Client: The target is a type II toxin-antitoxin system PemK/MazF family toxin from Paenibacillus.

Target sequence: MNILTDIKRGQVYYADLGTIPDIKKSSVQRGVRPVVIISNDINNKYSPTVNIVPLSTSQKKSMPMHVHLSKDLVGLDYDSIALCEQTSVLDKSSLSQHIITLGSDTMSKIENCIMMQYSIGI

Starting minibinder: DAIDRALEARVAEVAGEAAAATSSEAKLWKYWELMSLVVKLIKRLKKKGVKTPEDKRRLKYLRKLFHEFHKKYLKYLAEQ

Predicted structure:
């Protein structure tokens, strides 16, 4: 794995989210997946960990807490959804290839979902 | 304030649509929209400053409204 030294909020990386013995029974996103970095850049620079939202490429039923990422608009290989209800923490060592950096409009949608999920600013 | 009145009118309109909707999925999306609209009203109130007893009553009302819509949202989310 490459050593990643310049992780920034809004960047999308492949990440190893791990496995569980019965992955088919878990609602939580697992395996090697693209993730969006949502932690602030002071954390991203100085902490050994980052906070993320996982992406899924499956054609799931559209849900209000999911942010759709059109491959053509954001520069992904596949249409994806950001599962904003599944925020998590990862060691930086779990990140590998930087894929893209999301624009401010897309990041604002992800932020709004997170703020509503955690009642931030209510 | 014209923006606040427009947002409040939109809340009333969407609440009516949520009550009239016939499917759990349609209700789910409407209650998400209602939560989002109330958050906009709360943020605008906080930006102006919560100084008077009237401001404090309005903030308490908006928070209660958000929580009521949030409970409805979670009800219909569980039905998906």
């Amino acid at each position: 794995m490459n050593i990643l030294t310049d992780i920034k909020r809004g960047q999308v990386y492949y990440a190893d989210l791990g496995t569980i013995p019965d992955i088919k029974k878990s609602s939580v996103q697992r395996g090697v997946r693209p993730v969006v970095i949502i932690s602030n850049d002071i954390n991203n620079k100085y902490s050994p960990t980052v906070n993320i939202v996982p992406l899924s490429t499956s054609q799931k039923k559209s849900m209000p807490m999911h942010v759709h990422l059109s491959k053509d608009l954001v520069g992904l290989d596949y249409d994806s959804i950001a599962l904003c209800e599944q925020t998590s923490v990862l060691d930086k060592s779990s990140l590998s290839q930087h894929i893209i950096t999301l624009g401010s409009d897309t990041m604002s949608k992800i932020e709004n979902c997170i703020m509503m999920q955690y009642s931030i600013g209510i | 304030d014209a923006i606040d009145r427009a947002l409040e009118a939109r809340v009333a309109e969407v609440a009516g649509e949520a009550a009239a909707a016939t499917s759990s999925e349609a209700k789910l999306w409407k209650y998400w929209e209602l939560m989002s609209l109330v958050v906009k009203l709360i943020k605008r109130l906080k930006k102006k400053g919560v100084k008077t007893p009237e401001d404090k009553r309005r903030l308490k009302y908006l928070r209660k409204l958000f929580h009521e819509f949030h409970k409805k949202y979670l009800k219909y989310l569980a039905e998906q």

Consultant: All structures and binding changes discussed here are computed predictions, unconfirmed by experiment.

Client: What do W32V and F66L do to the starting binder? Its W32 lies against target P64, M65, C113 and M116, and its F66 against target I122.

Consultant: They are predicted to impair binding severely, so the start remains our template, the design we build on. The variant cannot be placed reliably on the target. Shrinking both aromatic side chains probably removes too much hydrophobic contact.

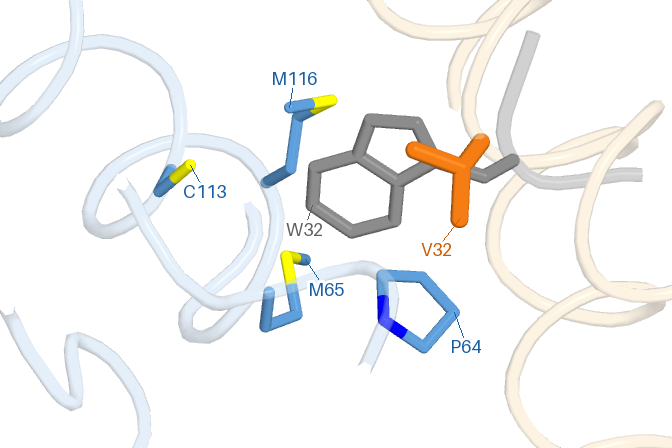
W32V is shown by target P64, M65, C113 and M116, with the old side chain gray, the new one orange and target residues blue. Only one of the repeated predictions is pictured each time, with dashes for its possible hydrogen bonds; some don't hold up in repeat predictions, and the text doesn't count them.

Client: What about L28E, K43Q, Y73F and L77N? L28 meets target M63 and P64, and Y73 meets P64. K43 grazes target N112 and M115, and L77 grazes M63.

Consultant: This is a far poorer predicted binder, with no dependable bound structure. Putting charged or polar groups beside the target's nonpolar M63 and P64 may be costly, though no substitution is tested alone.

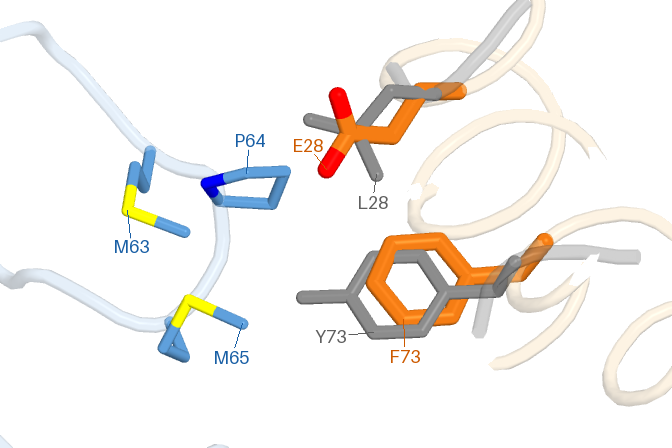
L28E and Y73F appear with target M63, P64 and M65.

Client: And R63F, F66L, H67F and Y73N? Binder R63 and F66 touch target I122, with R63 hydrogen-bonding to its backbone. Y73 meets target P64, while H67 has no stable partner.

Consultant: The predicted loss is large, and the template stays. No binding arrangement emerges clearly. Phenylalanine cannot supply arginine's hydrogen bond, which may be part of the problem.

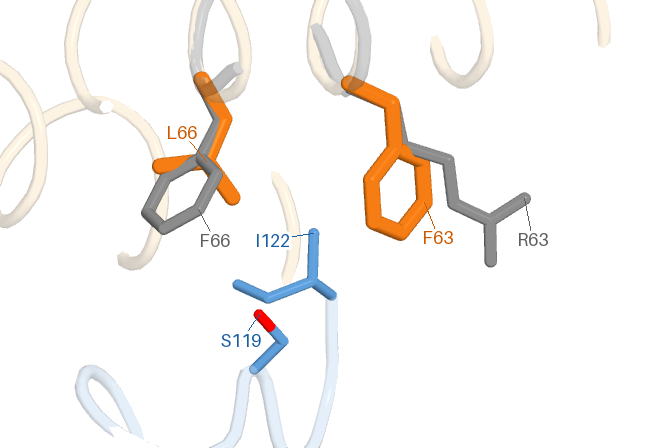
R63F and F66L are overlaid on the earlier design's pose, near target S119 and I122.

Client: How does V39L fare alone? V39, on the binder's second helix, touches target I122.

Consultant: Predicted binding is about the same, so the template keeps valine. Leucine contacts target M116 instead, and binder K43 settles against M115, but binder E25 loses its salt bridge to target K61. These changes may cancel out.

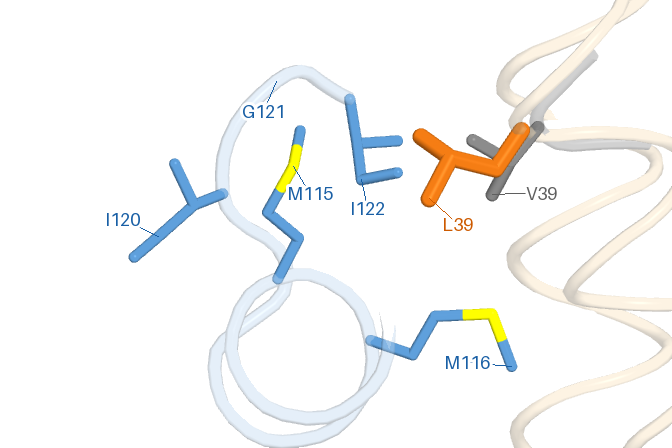
V39L is shown with target M115, M116 and I122.

Client: What happens with E25Y and H67F? E25 rests against target K61 and forms that salt bridge, while H67 makes no consistent contact.

Consultant: The pair is predicted to improve binding and becomes the template. Y25 lies along target K61 and S62 and hydrogen-bonds to the S62 backbone, while F67 brushes target S119 and I122. Binder W29 and K46 gain hydrogen bonds to the backbones of S62 and I122, respectively. Tyrosine plausibly suits this loop by offering both a flat surface and a hydroxyl, but F67 may contribute too.

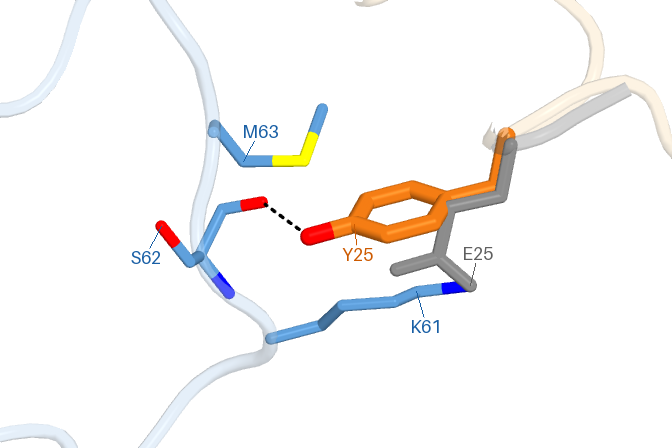
E25Y is shown beside target K61, S62 and M63.

Client: Next come S36M, I42T, R63K and Q80M. S36 skims target M116, I42 and R63 contact target I122, and Q80 touches target M63 and hydrogen-bonds to K61.

Consultant: This design is expected to be a much weaker binder and is dropped. M36 gains contact with target M116, but T42 only grazes G121 and I122. Binder K63 and M80 stay against the target without their predecessors' hydrogen bonds. Those losses probably outweigh the added packing.

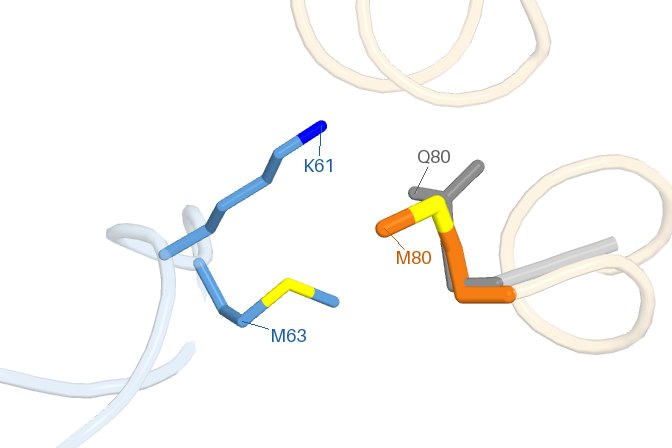
Q80M appears next to target K61 and M63.

Client: What of R10E and W29T? R10, on the first helix, has no regular target contact. W29 covers target S62, M63 and P64 and bonds to the S62 backbone.

Consultant: They bring a predicted loss, leaving the template unchanged. T29 hardly reaches target P64, and E10 finds no partner. Losing the broad indole ring is the likelier cause, although the charge reversal could matter.

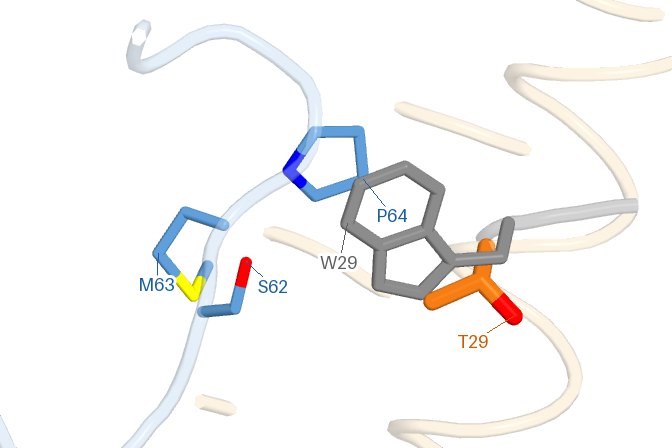
W29T is shown with target S62, M63 and P64.

Client: And R63Y by itself? This third-helix arginine leans on target I122 and bonds to its backbone.

Consultant: It is predicted to impair binding, so arginine stays. Tyrosine keeps both interactions, and binder K43 adds contact with target G121, so the contacts do not explain the result. Since I122 ends the target chain, its terminal carboxylate may favor arginine's combination of positive charge and hydrogen-bonding geometry.

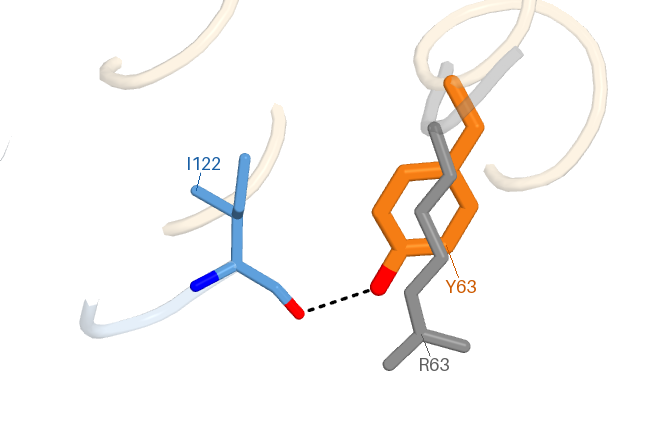
R63Y is shown beside target I122.

Client: How about W32M with R63I? W32 spans target P64, M65, C113 and M116, while R63 holds target I122.

Consultant: That is a poorer predicted binder than the template. M32 reaches only P64 and M65, and I63 touches I122 without a hydrogen bond. Either reduction could be responsible.

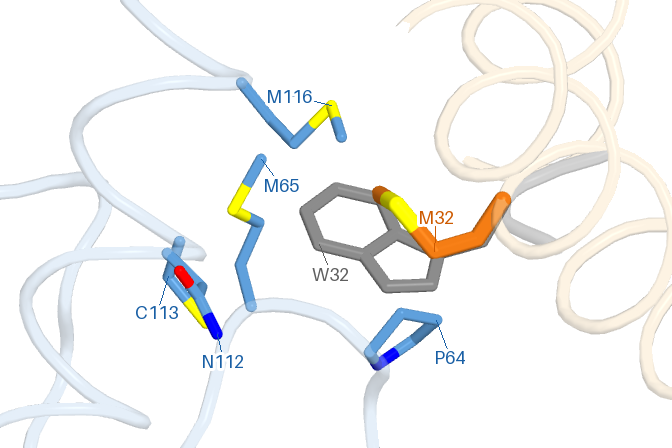
W32M appears with target P64, M65, C113 and M116.

Client: What follows from Y25F, K43R, F66V and H70F? Y25 bonds to target S62, and F66 presses against target M116 and I122. K43 lightly contacts target M115, as H70 does M116 and Q117.

Consultant: Binding is expected to be weaker, and none is kept. F25 retains its packing but lacks the hydroxyl for the bond. V66 scarcely reaches I122, R43 only skims the target, and F70 has no lasting contact. The missing bond and thinner packing are both plausible causes.

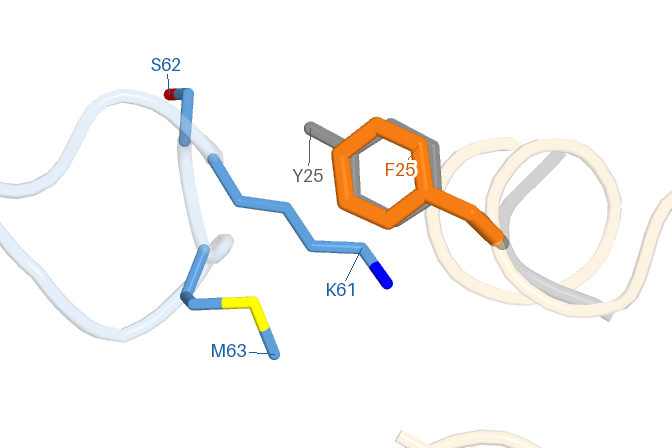
Y25F is shown by target K61, S62 and M63.

Client: What does L28M do? The leucine sits against target M63 and P64.

Consultant: Predicted binding is essentially unchanged, and the template retains leucine. Methionine touches the same two residues, suggesting that either nonpolar side chain can cover this patch.

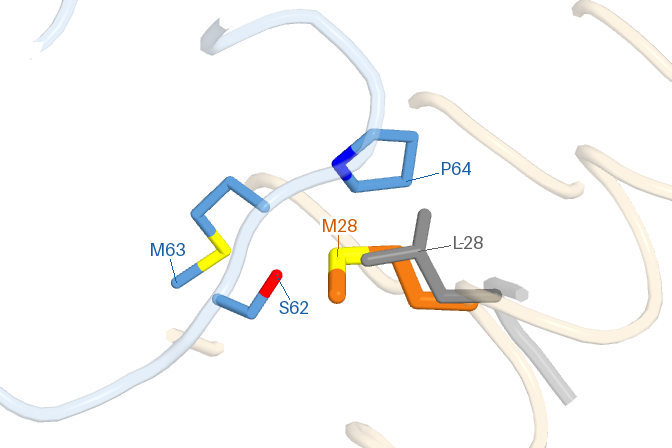
L28M is shown near target S62, M63 and P64.

Client: And L74M? L74 is on the third helix, without any persistent target contact.

Consultant: It gives a predicted gain and joins the template. M74 has no persistent contact either, so the interface offers no direct explanation. An effect on how the binder's helices fit together is possible.

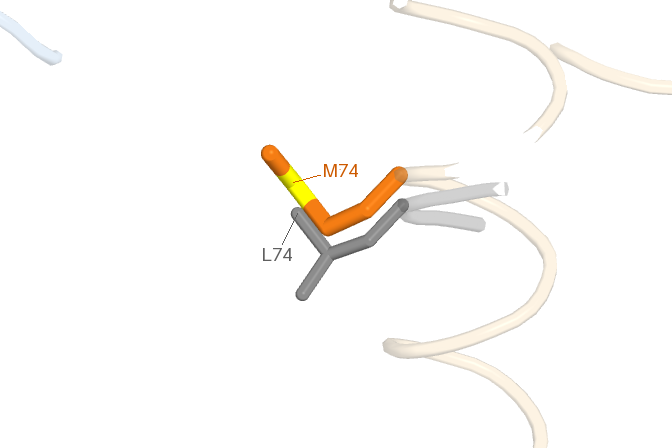
L74M is shown with no target residue close enough to draw.

Client: How do Y25A, I42V, R63N and F67Y fare? Y25 lies along target K61 and S62. The other three all meet target I122, and F67 also meets S119.

Consultant: They are predicted to impair binding greatly and are discarded. The binder's position becomes uncertain, perhaps because shorter side chains weaken its hold on both target loops at once.

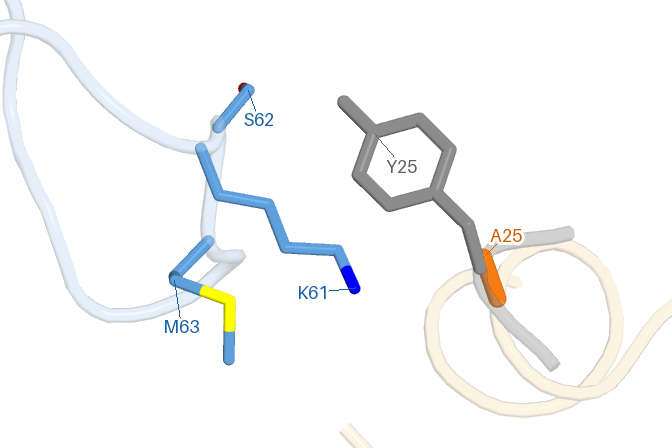
Y25A appears beside target K61, S62 and M63.

Client: What about W32F alone, replacing the tryptophan against target P64, M65, C113 and M116?

Consultant: It is a comparable predicted binder, so the template is unaltered. Phenylalanine loses C113 but keeps the other three. A smaller aromatic ring apparently covers enough of this hydrophobic surface.

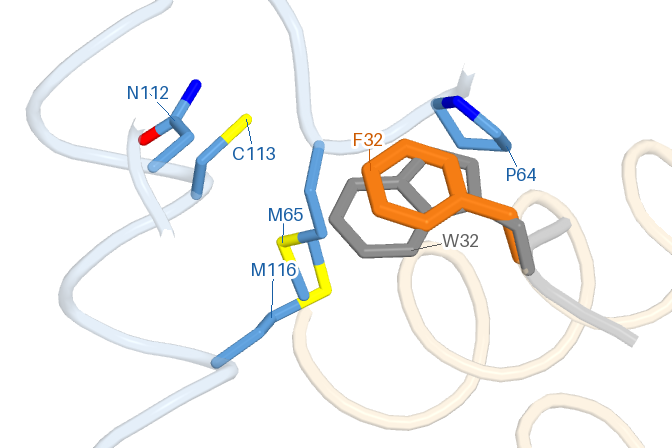
W32F is shown with target P64, M65, C113 and M116.

Client: Suppose W32F comes with V39L, H70K and K71R. W32 has those same partners, V39 touches target I122, H70 grazes target M116, and K71 has no steady partner.

Consultant: The predicted gain is large, and all four enter the template. F32 keeps all of tryptophan's partners, and L39 lies against N112, M115 and M116 on the target helix. K70 hydrogen-bonds to target S119 and the backbones of M116 and Q117, while R71 remains unengaged.

Binder S36 also closes on M116, and binder K43 bonds to N112 and meets M115. In exchange, the bond from W29 to target S62 disappears, as do the I42 contact and K46 bond with target I122. Lysine's amino group may suit exposed carbonyls at the end of the target helix. Since W32F and V39L are each neutral alone on earlier templates, the gain may come from K70 or from the substitutions working together.

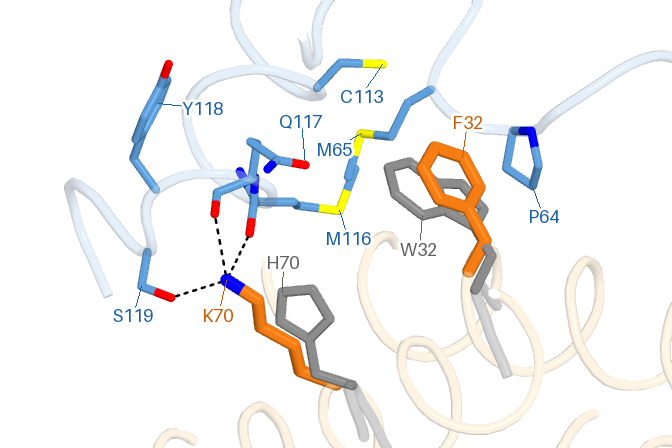
W32F and H70K appear with target P64, M65, C113, M116, Q117 and S119.

Client: What about Y25L, S36A, K43F and R63K? Y25, K43 and R63 hydrogen-bond to target S62, N112 and I122, respectively, and S36 touches target M116.

Consultant: This is expected to be a far weaker binder, so the template holds. All four positions still touch the target, but those three bonds vanish. Binder L39 shifts from N112 and M116 toward I122, and binder Y73 loses target M65. Although W29 regains its bond and I42 its contact, these seem insufficient compensation.

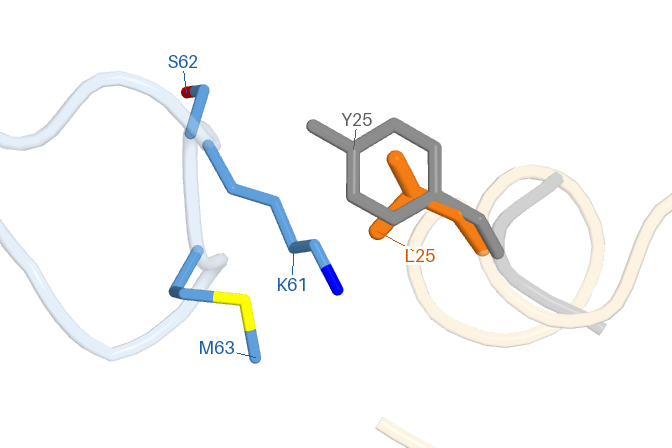
Y25L is shown next to target K61, S62 and M63.

Client: And F32W, restoring tryptophan where phenylalanine meets target P64, M65, C113 and M116?

Consultant: The reversal brings a predicted loss, so F32 stays. Tryptophan touches the same residues, and binder I42, K46 and L77 gain interactions, but L39 loses target N112, M115 and M116. The smaller ring may let L39 settle against the target helix, which would explain why the choice matters little when position 39 is valine.

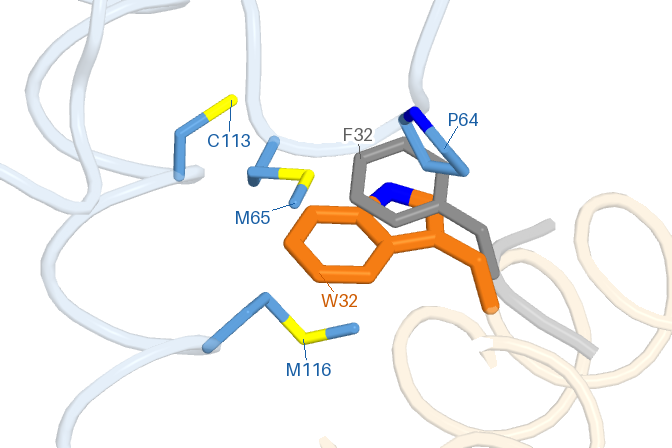
F32W is shown by target P64, M65, C113 and M116.

Client: Which design comes out best overall?

Consultant: The template carrying E25Y, W32F, V39L, H67F, H70K, K71R and L74M, a far better predicted binder than the start.

Its sequence is: DAIDRALEARVAEVAGEAAAATSSYAKLWKYFELMSLVLKLIKRLKKKGVKTPEDKRRLKYLRKLFFEFKRKYMKYLAEQ

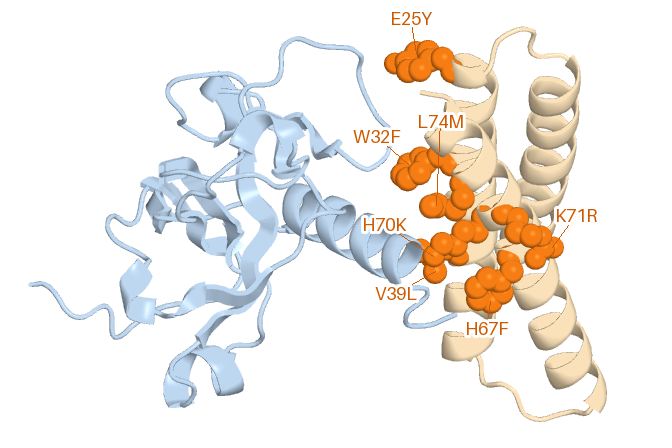
The final complex shows the target in pale blue and the binder in pale orange, with side chains that differ from the start as orange spheres.

Client: So what does this target want from a binder?

Consultant: The predictions favor a hydrophobic center bordered by hydrogen bonds. Along the target loop from K61 to M65, they favor binder Y25 for its ring and hydroxyl, a broad W29, and leucine or methionine at 28, supported by Y73 and Q80. Between that loop and the target helix, binder position 32 does best with an aromatic ring, preferably phenylalanine when L39 lies against target M115 and M116.

Around the target's helix and tail, the favored design uses K43, K46, R63 and K70 as hydrogen-bond donors, with F66 and F67 against target I122. Binder M74 helps for reasons the contacts do not reveal.

The predictions argue against replacing the interface aromatics with small side chains, putting charge at binder position 28, or giving up R63. Many of these preferences rest on grouped substitutions, and a substitution that is neutral alone can matter once its neighbors change.